The target was an ImmA/IrrE family metallo-endopeptidase from Pediococcus pentosaceus.

Target sequence: MNNIIEKLGNYAMDNGIGIEMCGLFDPHTPAACNTVTKKVVINTNWYRPKQIPFTFAHEIAHILNGDVENRILYFSSAASASKIELAANTTAIKLLTPYYVNERPTEYIRSSEFMNVFDIPGHLENTVERELTAVLS

Starting nanobody, numbered sequentially along the chain: QVQLVESGGGLVQPGGSLRLSCVASGFTDDDYVINWFRQAPGKEREFVAGVYSLGGPTYYADSVKGRFTVSRDDAKNTVYLQMNSLKPEDTGVYYCKRVDITTQTALWGQGTQVTVSS

Folding the sequences together gives this model.
């Protein structure tokens, strides 16, 4: 787990995504991306530290998915009916999956543990189950 | 010589309203966050609300959602906190804090007192 932020950072840079890691934010300042400059801002002081990789993957996902409806999009753990936010969450889960799966034997892979490791919001349980099943098949 | 100056605090009855201002001067960075904090006597400073620069989203502590609104007037370099339906629990010194994202520097204002008392 200690190097997943580095791996996400390398992935972002390989895809032309700029990264700012900010430790001066309040613990509740959400991560965000700028869809024009293709830059993500990550709160390293986030109040849910296990969730930081998911917030990072989520903001990367907005840029990968070509989300341009607003100049600034931000991370929210609340459930959303927005197709853009649902797609970003799905892509973020896909981005995290290899870093969970590659460190475990197949028989120890569990959706509930994946969600605990990354503090994934509970409303995404079905998405996590689907993405983990797809990777293991 | 950068400055943040809060104003608009005062004494108000429960259920009343106030609008706080945070005026910035001397800043040149376009990528920043402005957060409002408050501190009651004997308590730690707590997050209230915030906004990203340049049309960015606003976000709020659960205790103030639906009652407080952050807005910006870029022509005046001012961020506002509109506080409605005020409660005694909202009493405290209100601070604005600016974080410049690219340079990763932070500055606090001096604060403005809000007192909600019957």
């Amino acid at each position: 787990m200690n190097n997943i932020i580095e791996k996400l950072g390398n992935y972002a840079m390989d895809n032309g995504i700029g990264i700012e890691m900010c430790g001066l934010f309040d613990p509740h300042t959400p991560a965000a991306c700028n869809t024009v400059t293709k830059k993500v801002v990550i709160n390293t002081n986030w109040y849910r530290p296990k969730q930081i990789p998911f917030t990072f993957a989520h903001e990367i996902a907005h840029i990968l998915n070509g989300d341009v409806e607003n100049r600034i999009l931000y991370f929210s753990s609340a459930a959303s009916a927005s197709k853009i936010e649902l797609a970003a969450n799905t892509t973020a889960i896909k981005l995290l999956t290899p870093y969970y799966v590659n460190e475990r034997p197949t028989e120890y892979i569990r959706s509930s543990e994946f969600m605990n490791v990354f503090d994934i919001p509970g409303h995404l349980e079905n998405t996590v189950e689907r993405e983990l099943t797809a990777v293991l098949s | 010589q950068v400055q943040l100056v809060e104003s608009g605090g005062g004494l108000v009855q429960p259920g009343g309203s106030l609008r706080l201002s945070c005026v910035a001067s001397g800043f040149t960075d376009d990528d920043y966050v402005i957060n409002w904090f408050r501190q009651a006597p004997g308590k730690e400073r707590e997050f209230v609300a915030g906004v990203y620069s340049l049309g960015g989203p606003t976000y709020y502590a659960d205790s103030v959602k639906g009652r407080f609104t952050v807005s910006r007037d870029d022509a005046k370099n001012t961020v506002y906190l509109q506080m409605n339906s005020l409660k005694p629990e909202d009493t405290g010194v209100y601070y604005c804090k600016r974080v410049d994202i690219t340079t990763q520097t932070a500055l606090w204002g001096q604060g403005t007192q809000v007192t909600v008392s019957s």

Every structure and every effect on binding here was computed, and none was tested at the bench.

## Variant 1: Y52I and Y59H

The Y52I and Y59H variant was predicted to bind less tightly than the starting design, which remained the incumbent. Both tyrosines sat in the binder's CDR2 loop. Y52 had rested against target T29 and A32 and hydrogen-bonded to the backbone of target P30, while Y59 had covered T29 and P30. The variant could not be placed reliably on the target, so we cannot say what either replacement did.

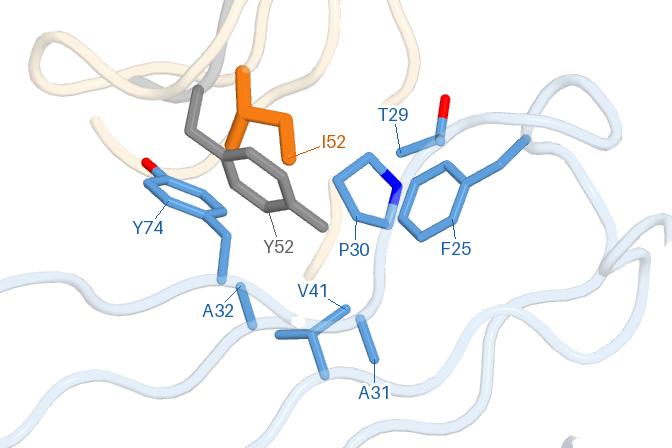
Y52I is shown near target T29, P30 and A32, with the old side chain in gray, the new one in orange and the target's residues in blue. Only one of the repeated predictions is pictured each time, with dashes for its possible hydrogen bonds; the description keeps to bonds found in a majority of the models.

## Variant 2: V33Y and Y59L

With V33Y and Y59L, the modeled interaction was about as strong as before, and neither mutation was kept. In CDR1, V33 had touched target F25; tyrosine also reached target T29 and Y74 and hydrogen-bonded to the P30 backbone. Leucine at binder position 59 kept target P30 but traded T29 for Y74. Meanwhile, binder Y52 lost its own bond to the P30 backbone, so gains and losses may have canceled.

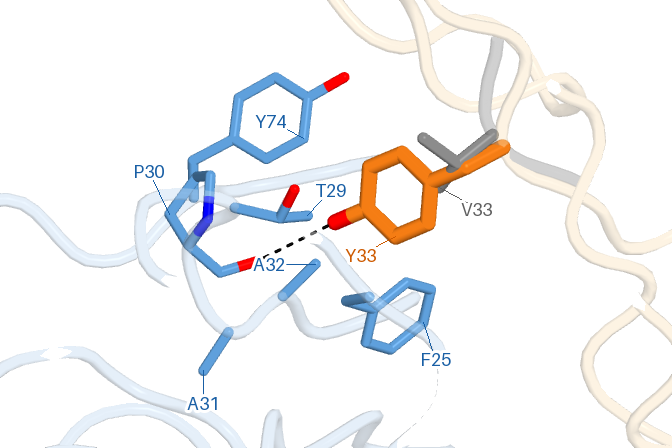
V33Y is shown with target F25, T29, P30 and Y74.

## Variant 3: L54D and Y59W

Once L54D and Y59W were introduced into CDR2, the predicted interaction strengthened, and this variant became the incumbent. Binder L54 had only grazed target R71 and I72, whereas aspartate formed a salt bridge with R71. Tryptophan lay on target T29 and P30, as tyrosine had, but offered a broader ring. Either the charge pairing or the larger surface could have supplied the gain.

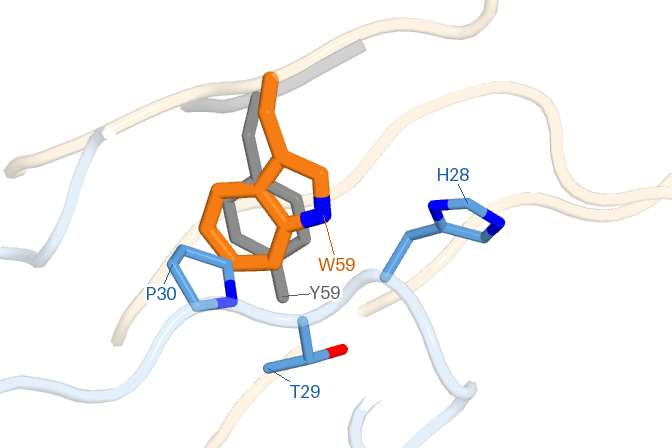
Y59W is shown beside target H28, T29 and P30.

## Variant 4: N35Y

The N35Y mutation enhanced predicted binding and was carried forward. In the incumbent, this CDR1 asparagine had scarcely reached target D26 and T29. Tyrosine packed against target F25 and D26 and hydrogen-bonded to T29 and the D26 backbone. Its length, ring and hydroxyl apparently suited this partly oily, partly polar patch well enough to outweigh a lost hydrogen bond between binder K97 and the backbone of target L24.

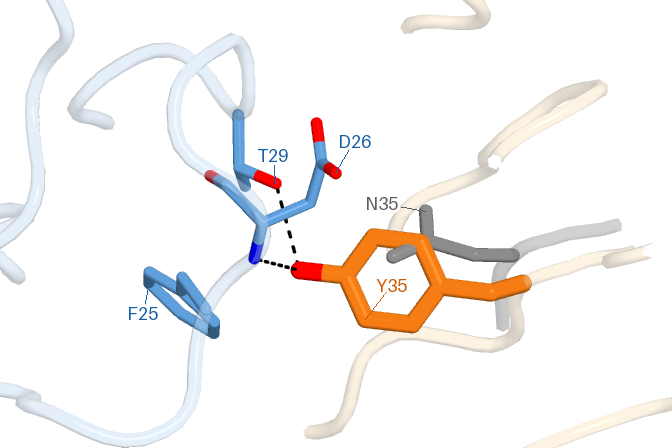
N35Y is shown with target F25, D26 and T29.

## Variant 5: S53G

The S53G variant was expected to bind about as tightly as the incumbent and was not adopted. This CDR2 serine had only brushed target R71 and I72, and glycine made no lasting contact. There was probably little here to lose.

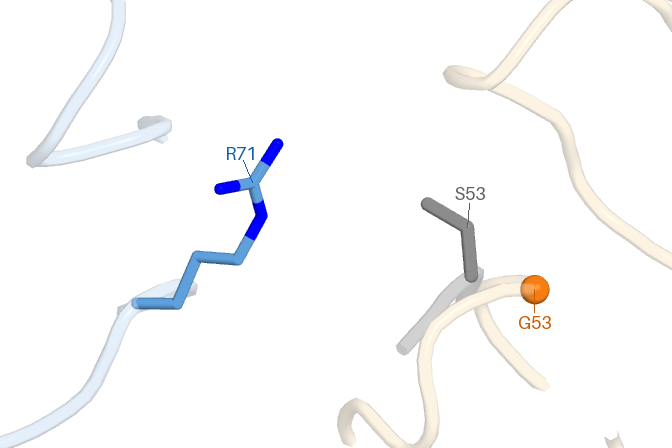
S53G is shown near target R71.

## Variant 6: D31G and W59F

Due to D31G and W59F, the computed interaction was undermined, and the incumbent stayed. Binder D31, in CDR1, had by now paired with target R71, and glycine removed that salt bridge. Phenylalanine at binder position 59 still covered target T29 and P30. The missing charge pair was the visible loss, although the smaller ring may also have cost something.

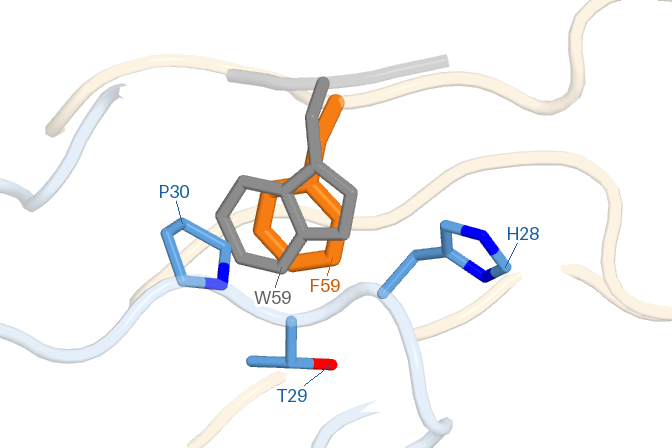
W59F is shown beside target H28, T29 and P30.

## Variant 7: Y52H

Once Y52H was introduced, the predicted interaction weakened sharply, and the mutation was dropped. Tyrosine had fitted against target T29, P30 and A32, with a hydrogen bond to the P30 backbone. The shorter, more polar histidine gave these up and engaged target Y74. New hydrogen bonds nearby, including binder D54 to target N34, apparently could not make up for the vacated patch.

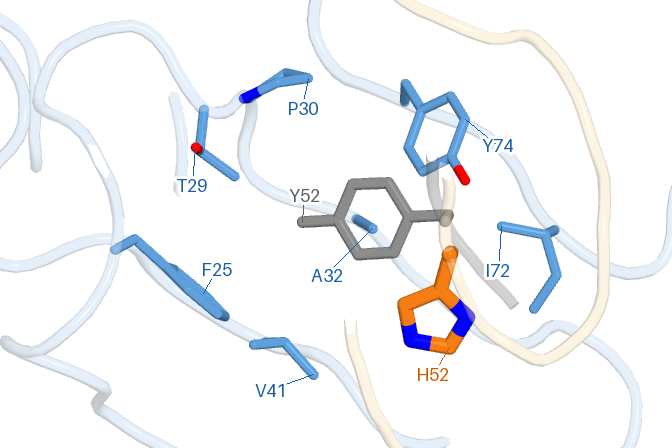
Y52H is shown with target T29, P30, A32 and Y74.

## Variant 8: Y52L and I101W

The Y52L and I101W mutations together enhanced modeled binding, giving us a new incumbent. Leucine, like histidine, gave up the tyrosine's contacts and leaned on target Y74. In CDR3, I101 had touched target E20, F25 and V41; tryptophan left E20, kept the others and extended to A32, C33 and I72.

Notice that target A32 had been a partner of binder Y52. The large indole may have taken over space that leucine freed, though neither mutation was tested alone.

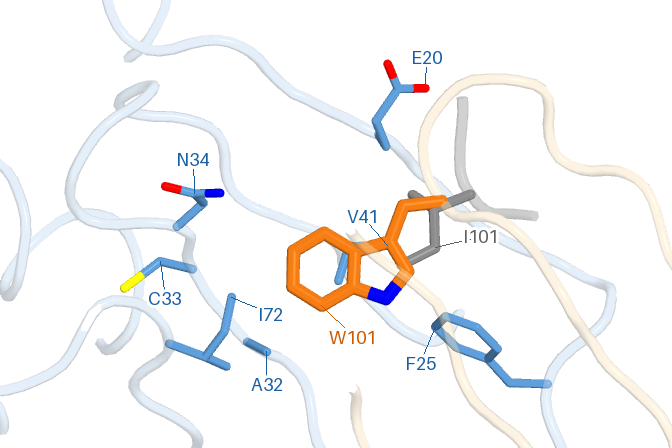
I101W is shown among target F25, A32, C33, V41 and I72.

## Variant 9: D54R and T102N

The D54R and T102N variant was predicted to bind more tightly than the incumbent and replaced it. Reversing the charge at binder position 54 removed its salt bridge to target R71 and left it without a stable partner. Binder D31 also let go of R71, but binder D30 took up that salt bridge and, along with binder S53, settled against target I72. In CDR3, N102 hydrogen-bonded to target K39 just as threonine had. These contacts did not clearly explain the gain.

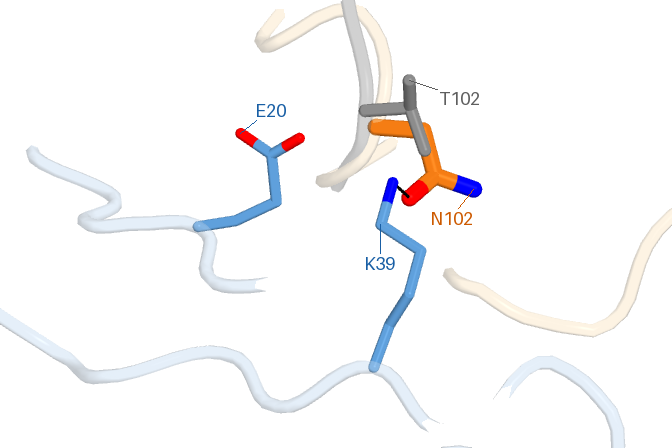
T102N is shown with target E20 and K39.

## Variant 10: S53R and T105P

Due to S53R and T105P, the predicted interaction was severely undermined, and both were discarded. Binder S53 had rested on target I72, while T105, in CDR3, had hardly met target L24. No dependable structure of the complex emerged. A bulky arginine might have crowded the interface, or proline might have distorted CDR3, but both ideas remained conjecture.

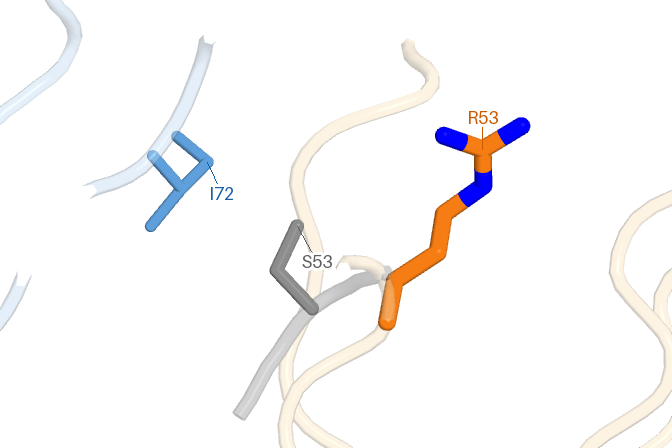
S53R is shown near target I72, with the variant laid onto the earlier design's pose.

## Variant 11: L52Y and W101I

Once L52Y and W101I restored the original residues, the modeled interaction weakened, so the incumbent stood. Tyrosine recovered its old contacts with target T29, P30 and A32. Isoleucine regained target E20 but lost I72, and binder D30 lost its salt bridge to target R71, which now had the like-charged binder R54 nearby. This supported the leucine and tryptophan pair without separating their contributions.

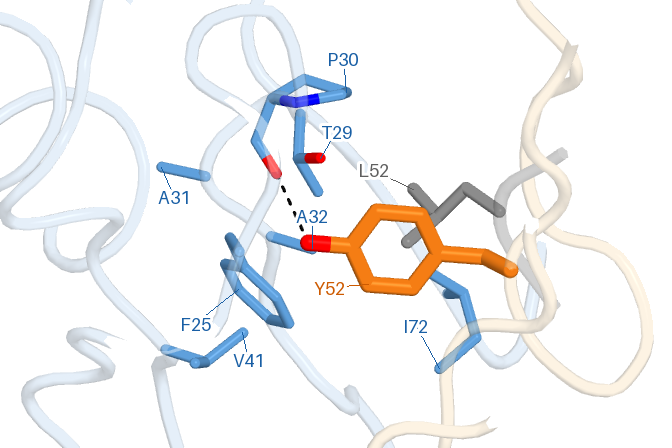
L52Y is shown with target T29, P30 and A32.

## Variant 12: P57A

The P57A mutation roughly preserved predicted binding and was not retained. Alanine touched target Y74 as the CDR2 proline had, suggesting that the ring was dispensable. Binder R54 moved against target I72 and near R71, while binder D30 and S53 lost their contacts there. Even the D30 salt bridge could therefore disappear with little net effect.

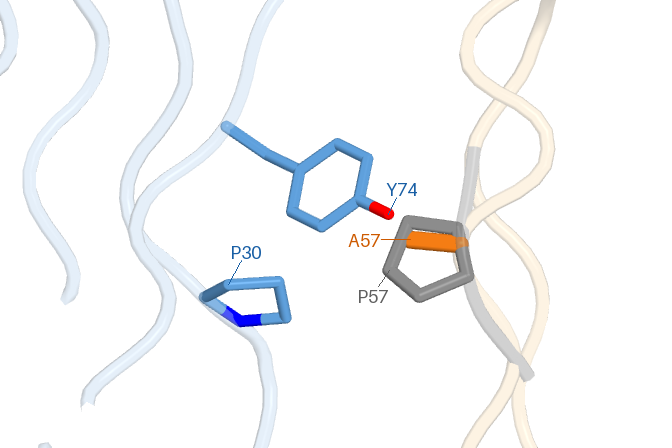
P57A is shown beside target P30 and Y74.

## Variant 13: L52Y and W59Y

The L52Y and W59Y variant was computed to bind far less tightly than the incumbent and was set aside. Binder Y52 again recovered its original contacts. In the incumbent, however, W59 had spread across target H28, T29 and P30 and hydrogen-bonded to D26, whereas tyrosine merely skimmed H28. Losing that hold on the target loop plausibly contributed, as may the lost packing of binder D30 and S53 against target I72.

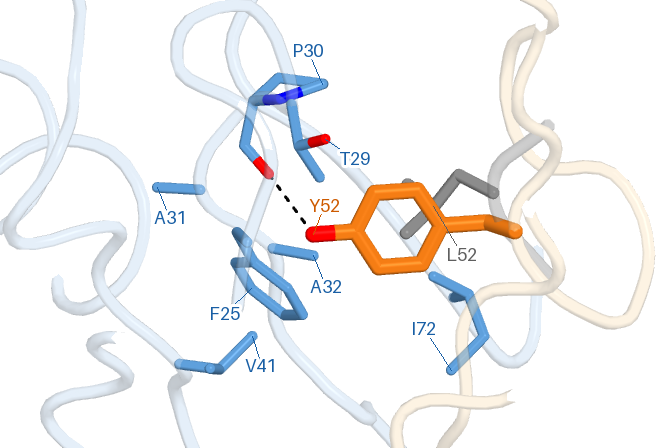
L52Y is shown among target F25, T29, P30 and A32.

## Variant 14: G55I and W59T

Due to G55I and W59T, both in CDR2, the expected interaction was greatly undermined, and the incumbent remained. Binder position 55 stayed marginal, exchanging a faint touch on target Y74 for one on I72. Threonine at position 59 held none of the tryptophan's contacts. It was probably too small to span the target loop, although replacing a flexible glycine could have added strain.

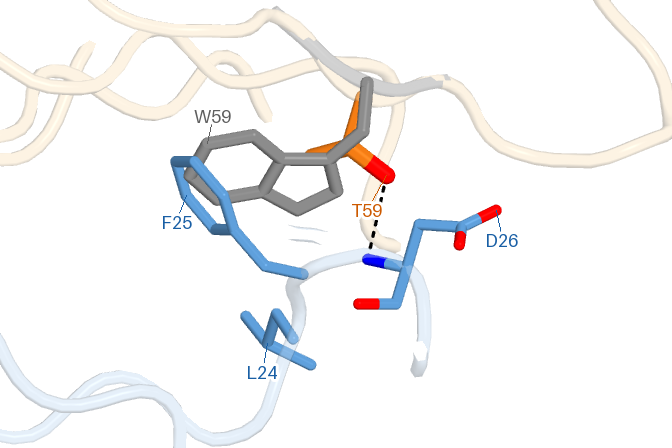
W59T is shown with target L24, F25 and D26, with the old binder laid onto the new pose.

## Variant 15: N102A

Once N102A was introduced, the predicted interaction weakened, so asparagine stayed. Alanine's methyl group could not hydrogen-bond to target K39 and made only glancing contact with K39 and E20. Binder D30 also lost target R71 and I72, and binder L52 lost target Y74. This single mutation argued for a polar side chain at 102, though some of its effect may have been indirect.

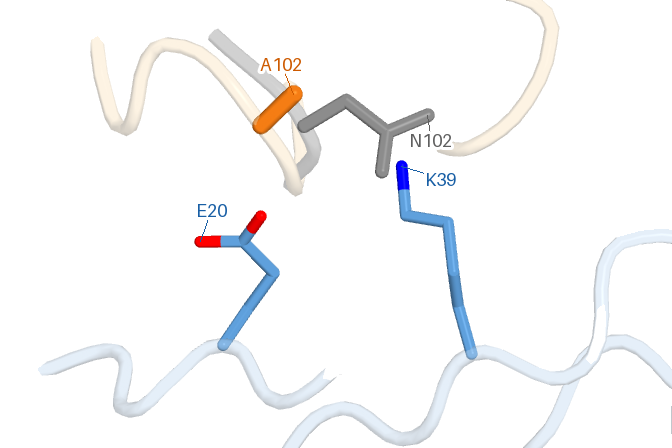
N102A is shown near target E20 and K39.

## Variant 16: Y35N and W101I

The Y35N and W101I mutations greatly diminished computed binding and were rejected. Asparagine still engaged target D26 but no longer reached F25 or T29. Isoleucine kept target F25 and V41 but lost I72, as did binder D30 and S53. Shrinking both aromatics probably left the interface underfilled, despite the return of the bond from binder K97 to the target L24 backbone.

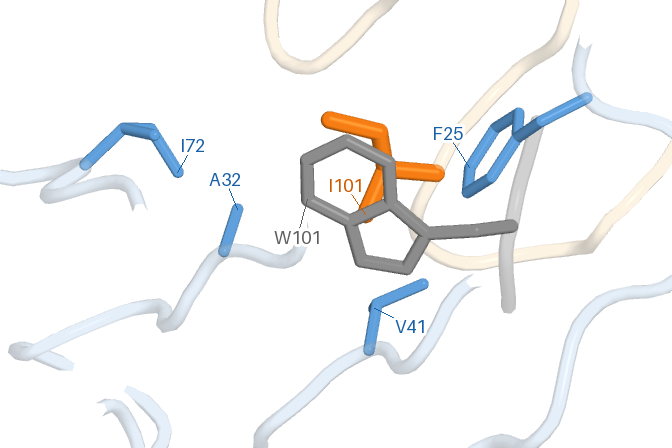
W101I is shown among target F25, A32, V41 and I72.

## Variant 17: Y35N and W59Y

The Y35N and W59Y variant was predicted to bind much less tightly, leaving the incumbent in place. Binder N35 was almost out of reach of target D26 and T29. This time Y59 did cover target H28, T29 and P30 and hydrogen-bonded to T29, but it lacked the tryptophan's bond to D26. Both mutations thus withdrew contacts from target D26, which may help explain the size of the drop.

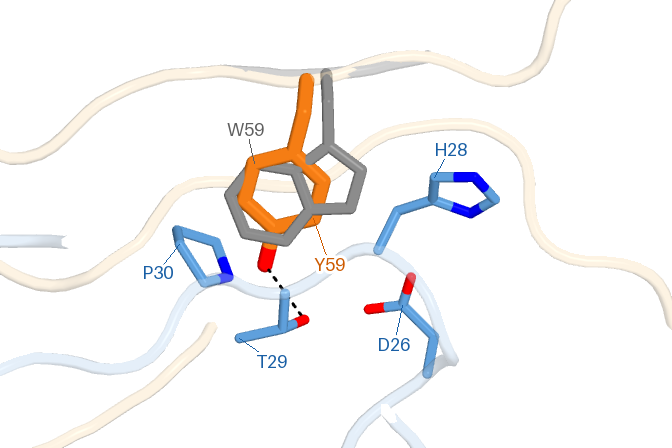
W59Y is shown with target D26, H28, T29 and P30.

## Variant 18: Y35Q and N102S

Due to Y35Q and N102S, the modeled interaction was undermined, and neither was kept. Glutamine hydrogen-bonded to target D26 and T29 but lacked the ring's packing against F25 and D26. Serine, though polar, seemed too short to hold target K39. Polarity alone may not have sufficed at either binder position, but the paired mutations left the cost undivided.

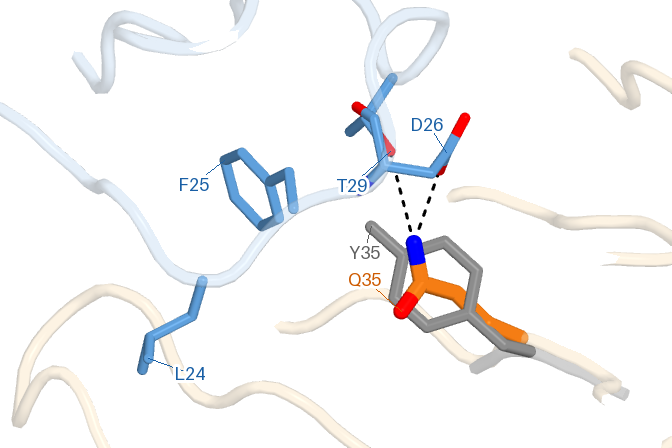
Y35Q is shown beside target F25, D26 and T29.

## The resulting design

The best design overall was variant 9, which carried N35Y, Y52L, L54R, Y59W, I101W and T102N relative to the start. It was predicted to bind far more tightly than the starting nanobody, and its interface was modeled with confidence.

Final sequence: QVQLVESGGGLVQPGGSLRLSCVASGFTDDDYVIYWFRQAPGKEREFVAGVLSRGGPTWYADSVKGRFTVSRDDAKNTVYLQMNSLKPEDTGVYYCKRVDWNTQTALWGQGTQVTVSS

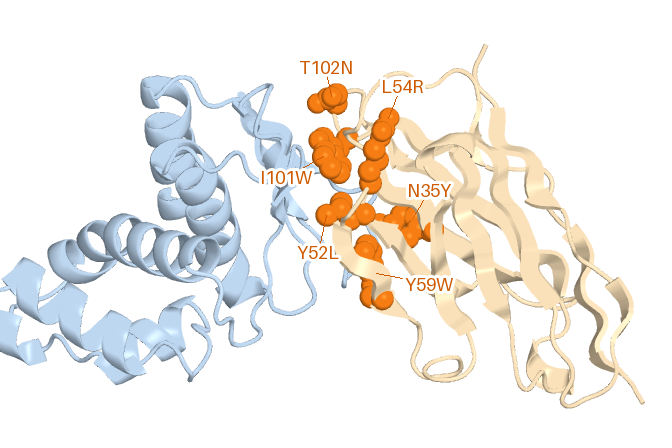
The whole final complex is shown with the target in pale blue, the binder in pale orange and the side chains that differ from the start as orange spheres.

So what did this target want? The predictions chiefly favored large aromatics from all three CDRs. Tyrosine at binder position 35, whose benefit was seen in isolation, combined packing with hydrogen bonds around target F25, D26 and T29. Tryptophan at 59 covered the target loop from D26 to P30. Tryptophan at 101, accompanied by leucine at 52, met the hydrophobic surface of target F25, V41 and I72. The evidence for both tryptophans came from paired mutations.

Around that core, the predictions favored a side chain at binder position 102 able to hydrogen-bond to target K39, such as asparagine. Each improved design also offered target R71 an aspartate, though its position varied. Binder V33 and V99 against target F25, framework F47 against target D26, and binder Q104 along target E20 to C22 also contributed contacts, but none was probed alone. Binder positions 53 and 57 tolerated glycine and alanine, respectively.

The predictions discouraged shrinking binder positions 35, 59 or 101, placing histidine at 52, shortening 102 to alanine or serine, and combining arginine at 53 with proline at 105. On the whole, they favored side chains broad enough to pack across the target's surface, with polar groups positioned to reach a partner.